# Shaping a nanobody against worm profilin

The target is profilin-1 (pfn-1) from Caenorhabditis elegans.

Target sequence: MSGWNAYIDTMTAAAPSIKRCAIVGAADGSVWARTEADNVFKASEEELKTFVALFNDVTQVPAKGADIEGVHYVVPRTEESLIFGKKENTGFFAVKTKSAVLIAVYEGPNEVAAQVRKAVESMQTYLNNAGY

Starting nanobody, numbered sequentially: EVQLVESGGGLVQAGGSLRLFCAASGFTFSDYSMAWLRQAPGKRREWVAFIAFAGDADYADSVKDRFTISRDNAKNTVSLQMNSLKPEDTAIYFCAAMDSFQSGDTWIYDHWGQGTQVTVSS

In silico complex, binder last:
Amino acid sequence: MSGWNAYIDTMTAAAPSIKRCAIVGAADGSVWARTEADNVFKASEEELKTFVALFNDVTQVPAKGADIEGVHYVVPRTEESLIFGKKENTGFFAVKTKSAVLIAVYEGPNEVAAQVRKAVESMQTYLNNAGY
Amino acid sequence: EVQLVESGGGLVQAGGSLRLFCAASGFTFSDYSMAWLRQAPGKRREWVAFIAFAGDADYADSVKDRFTISRDNAKNTVSLQMNSLKPEDTAIYFCAAMDSFQSGDTWIYDHWGQGTQVTVSS
């Protein structure tokens, strides 16, 4: 609980363009931690369950896009453990670890997307190395 | 050899419409997401519209509700319908392609056309 919140703080500090983010269980989308207060990550449990299931076959995701927080994103590419999407001047990156999915929603031009991706992938690597 | 060839540009009065076409060859078109970008004199190239290989589309705020991107995988073409044109839409418009199945940076296009000029007069 409180330990997972530290990972939220680490990601948001590493990429200030991240507006909201969450760590959710890969099997069921259950929320382990999320941004709170003024920047609450507001995805429903049902939406998160559907979202994490996209990682069962990432090759199908660009065909339909992805929804998070009630927003539809186009998905131009995927990688085995990475889904990312764009909606106007906003976007998201999501990565899967052994046990979790990390989701970061950001605002800004494409130049900030690389910073967000790096922050999320760095945490992915850390959690995987820690067994999660 | 990969080619993207734009056409349909020209001079049009403000409030008018144009349709741009991009003909693609030399790659498996249905595997690629396509985009239109534009560059006005003295400005950076900016994204205008994107269409995923399966047809999901998104637009820059400045053209949303006025421009429509579409693709025809049978003819290997992508088009941009531009309505309610404004003088600030004046630019060279480029077609670009991104392989949806390759690893890479998020918004790096693998292939580019030479561009077609659109000029919107007052």

Nothing here was measured: every structure and outcome is a computational prediction.

## The CDR3 loop

Trial 1 makes T106I in the binder's CDR3. The starting design, our first template, has no reliably predicted position on the target, so T106 has no known partners. Per the model, binding moves neither up nor down to any real degree, and the template stays. The isoleucine rests against target F84 and F93, but this hydrophobic contact is apparently not enough.

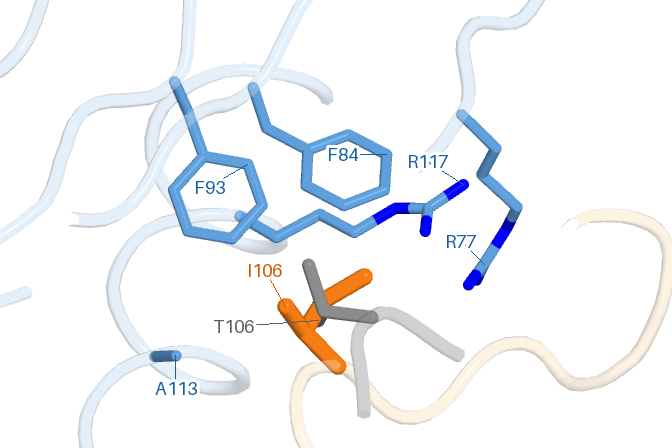
T106I with target R77, F84, F93, A113 and R117; the old side chain is gray, the new one orange and the target residues blue. Each close-up shows one of several predicted models, with close polar atoms joined by dashes; the text follows the consensus of the predictions, so the two can differ.

Trial 2 tries I108Q, again with no dependable contacts for the old residue. For predicted binding, the mutation is about neutral and is dropped. The glutamine finds no lasting partner on the target.

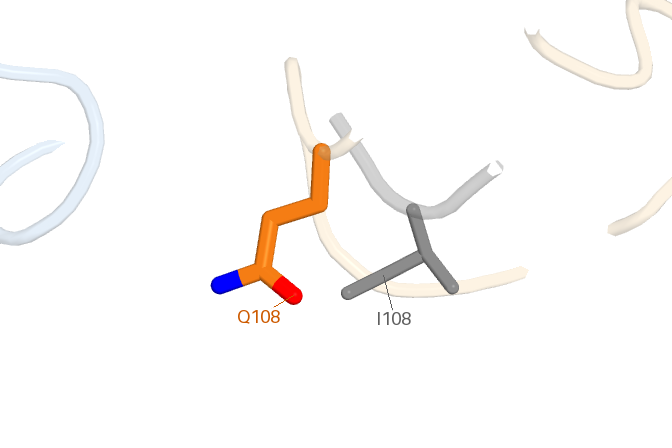
I108Q, with no target residue near enough to draw.

Trial 3 changes the same isoleucine with I108D. The binder is now expected to bind far more avidly, and it becomes the template. D108 hydrogen-bonds to target N110 and lies against it, despite the nearby negative charge of target E111. Since glutamine did not help, the gain probably depends on aspartate's shorter reach or its charge, beyond simple polarity.

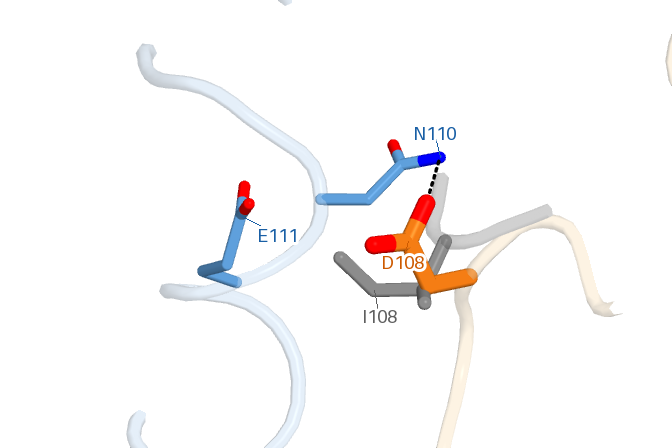
I108D with target N110 and E111, the old binder overlaid on the new pose.

## Around target P76 and R117

Trial 4 makes F50I in CDR2, where phenylalanine touches target V74 and P76. From what the model says, this likely has little effect on binding, so F50 stays. Isoleucine keeps only V74. Gains elsewhere, including a hydrogen bond from binder S33 to the target P76 backbone, may offset the loss.

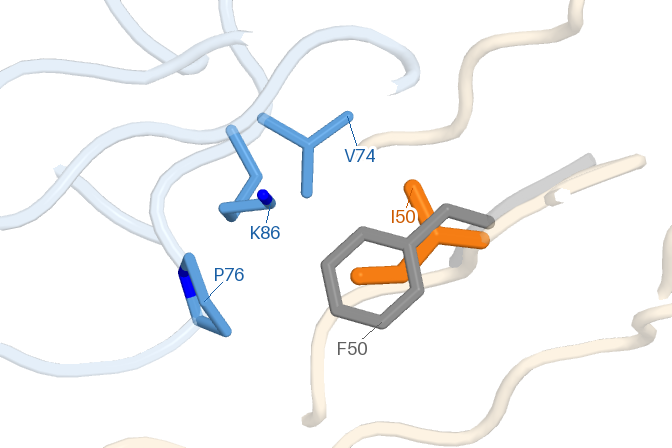
F50I with target V74, P76 and K86.

Trial 5, M98Q, replaces a CDR3 methionine that leans on target P76. In predicted binding, the variant is far inferior to the template and is discarded. The model can no longer place the binder with confidence. A polar amide is presumably a poor match for proline's nonpolar ring.

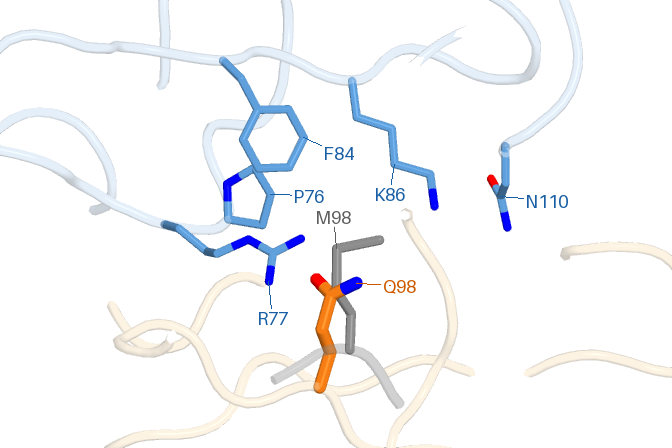
M98Q with target P76, R77, F84, K86 and N110.

Trial 6, D105Y, changes a CDR3 aspartate that forms a salt bridge with target R117. Set against the template, the prediction comes out far worse, and D105 is retained. No dependable pose remains. Losing the charge pair could be responsible, as could having to fit a bulky ring.

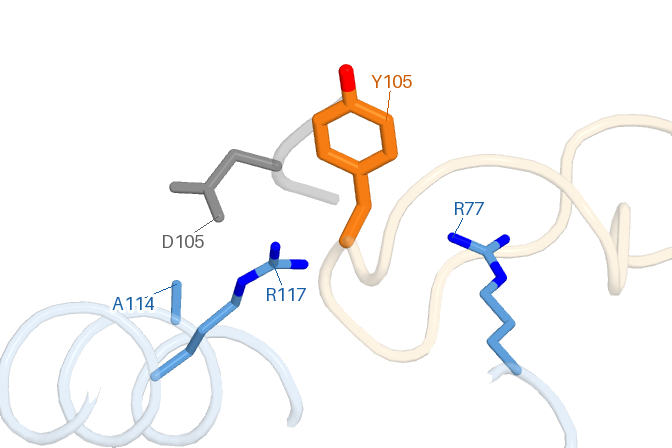
D105Y with target R77, A114 and R117.

Trial 7 returns to the phenylalanine on target V74 and P76 with F50M. Modelled binding moves upward, making this the new template. Methionine keeps both contacts. Binder S33 and D56 gain hydrogen bonds to the target backbone at P76 and P62 respectively, and binder A52 reaches P62, while binder W107 leaves target A113 and A114. A flexible, unbranched chain may let CDR2 settle in a way that neither phenylalanine nor isoleucine allows.

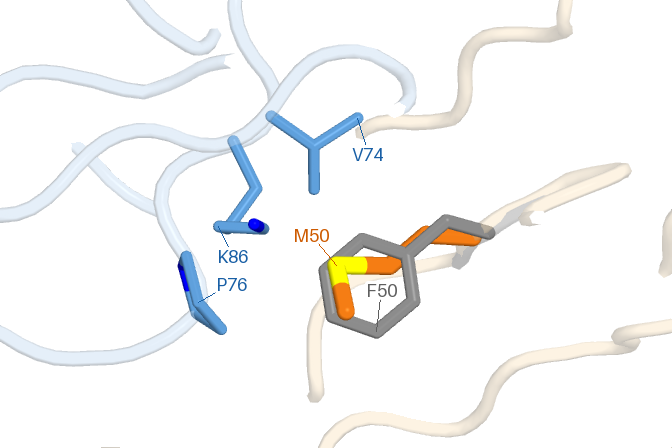
F50M with target V74, P76 and K86.

## Target P62 and the aromatic patch

Trial 8 combines A52L/W107M. In the template, A52 touches target P62, while W107 spreads across target R77, E79, L82, F84, F93 and R117. For computed binding, the pair is strongly detrimental and is not kept. The binder shifts, putting L52 on target V74 and P76, and M107 on target F84, F93, A113, A114 and R117. Added bulk in CDR2 or the lost aromatic ring could be the cause; this trial cannot separate them.

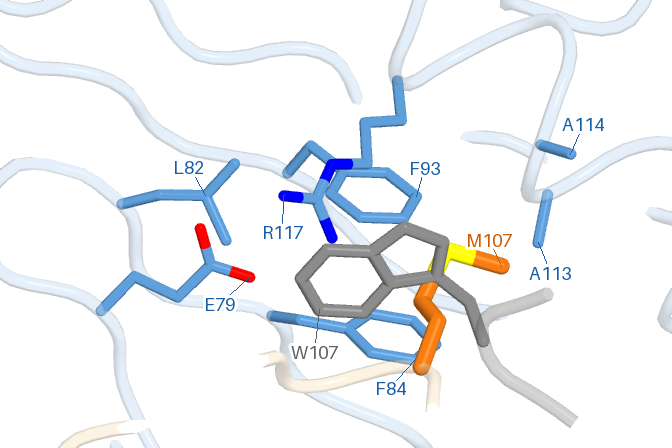
W107M with target E79, L82, F84, F93, A113, A114 and R117.

Trial 9 makes S33W/A52N. S33, in CDR1, touches target P76 and hydrogen-bonds to its backbone, and A52 sits on target P62. By the prediction, this binder may well bind far less avidly, so the template stands. Its position on the target becomes uncertain. Tryptophan may be too large for the serine's space, though the asparagine could also contribute.

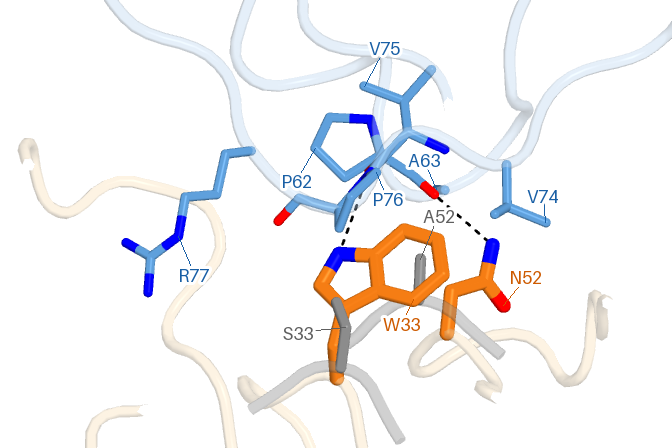
S33W/A52N with target P62, A63 and V74 through R77.

Trial 10 makes W107Q alone, replacing the tryptophan that covers target F84, F93 and their neighbors. The model says this likely diminishes binding, and W107 stays. Glutamine hydrogen-bonds to target R77 and still touches both aromatics, but gives up target E79, L82 and R117. The polar bond seems not to repay the loss of a broad ring surface.

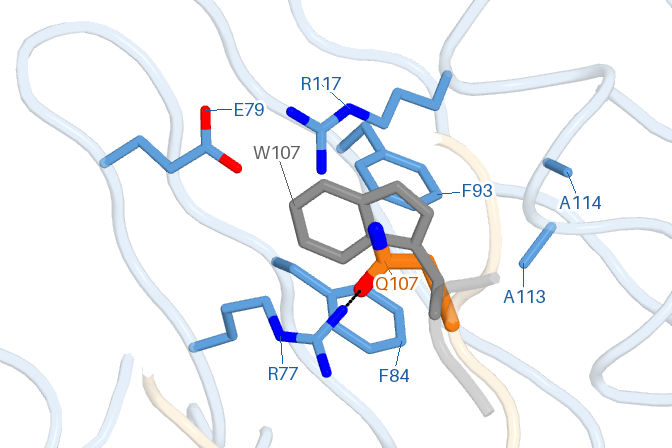
W107Q with target R77, E79, F84, F93, A113, A114 and R117.

Trial 11 pairs A52S/M98F. Beforehand, A52 contacts target P62, and M98 contacts target P76 and F84. In predicted binding, the variant is slightly superior to the template and replaces it. S52 hydrogen-bonds to the P62 backbone, and F98 adds target R77 to methionine's contacts. Binder S33 and D56 lose their hydrogen bonds to the target backbone, which may explain why the gain is small. Neither mutation can be credited alone.

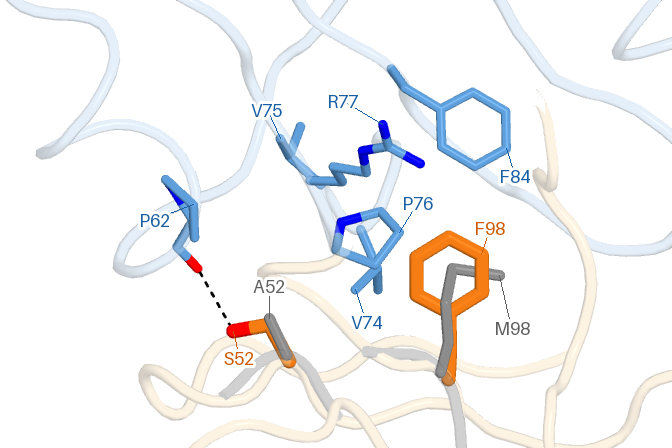
A52S/M98F with target P62, V74 through R77, and F84.

## Loop contacts near target A63 and R77

Trial 12 makes A54P in CDR2, where alanine touches target P62 and A63. Compared with the template, the prediction is roughly equivalent, so A54 remains. Proline touches the same pair. A new salt bridge between binder D105 and target K118 brings no evident benefit, and the contacts do not say why.

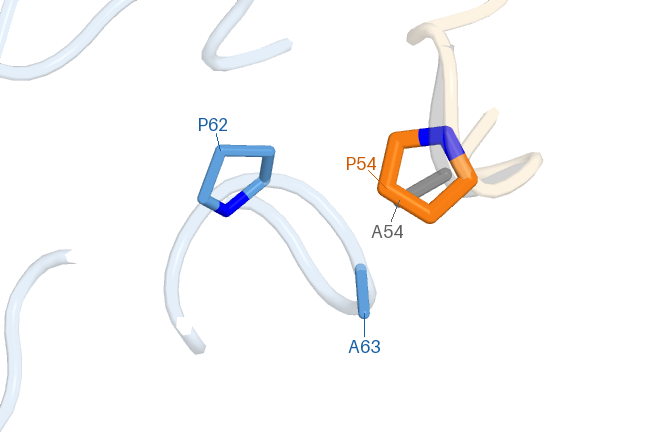
A54P with target P62 and A63.

Trial 13, G104D, alters a CDR3 glycine whose backbone hydrogen-bonds to target R77. Per the model, binding holds about level, and the template is unchanged. Aspartate only grazes target R77 and R117, suggesting that this particular backbone bond is dispensable.

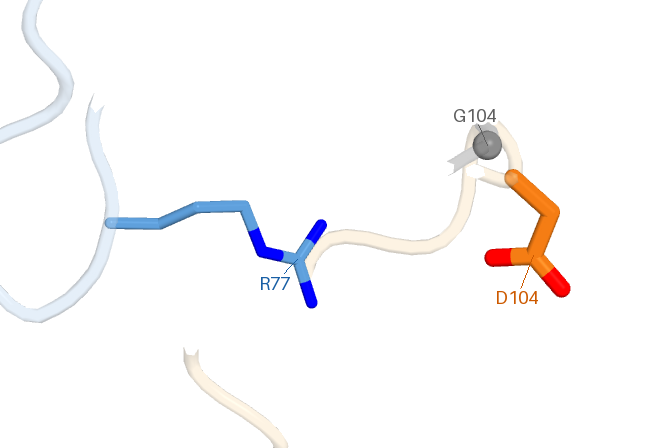
G104D with target R77.

Trial 14 combines D56N/S100M. Binder D56 touches target K64 and hydrogen-bonds to target H72, while binder S100 bonds to the target P76 backbone. For predicted binding, the pair is essentially neutral and is not adopted. N56 keeps the H72 bond and adds one to the K64 backbone, whereas M100 merely brushes target P76 and R77. The gains and losses may cancel.

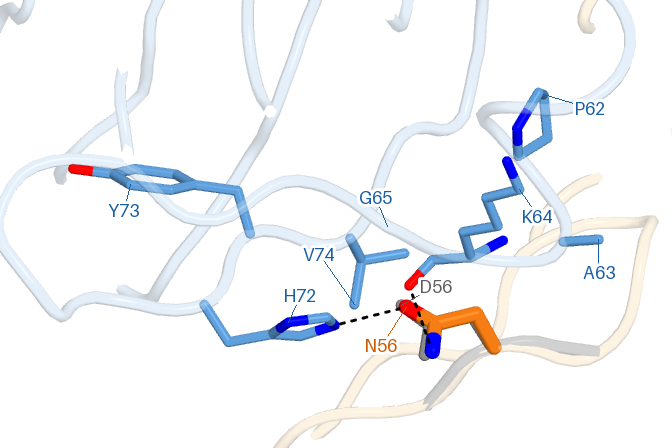
D56N with target P62 through G65 and H72 through V74.

## The whole interface

The best design comes from trial 11 and carries F50M/A52S/M98F/I108D. It is predicted to bind far better than the start, with a confidently modelled interface.

Final sequence: EVQLVESGGGLVQAGGSLRLFCAASGFTFSDYSMAWLRQAPGKRREWVAMISFAGDADYADSVKDRFTISRDNAKNTVSLQMNSLKPEDTAIYFCAAFDSFQSGDTWDYDHWGQGTQVTVSS

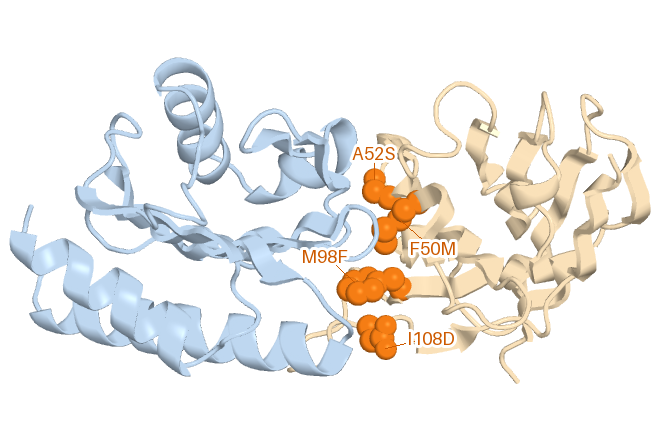
The final complex, with the target pale blue, the binder pale orange and side chains that differ from the start as orange spheres.

The predictions favor hydrophobic cover for the target's strand surface and the adjoining P76. That means tryptophan at binder position 107 over target L82, F84 and F93, methionine at 50 on target V74 and P76, and phenylalanine or methionine at 98 against target P76 and F84.

Around that core, they favor aspartate at binder position 108 beside target N110, the source of the largest gain. Aspartate at 105 is worth keeping too, although its salt bridge to target R117 is not among the final contacts. Small residues appear to suit binder positions 33 and 52, on evidence from paired mutations only. The CDR3 backbone holds target R77, and binder D58 and D61 form salt bridges with target K87 that no trial tests directly.

Binder positions 54, 56, 100 and 104 tolerate the mutations tried, without predicted gain. The changes to avoid, according to the model, are glutamine at 98 or 107, tyrosine at 105, and combinations that add substantial bulk at 33 or 52.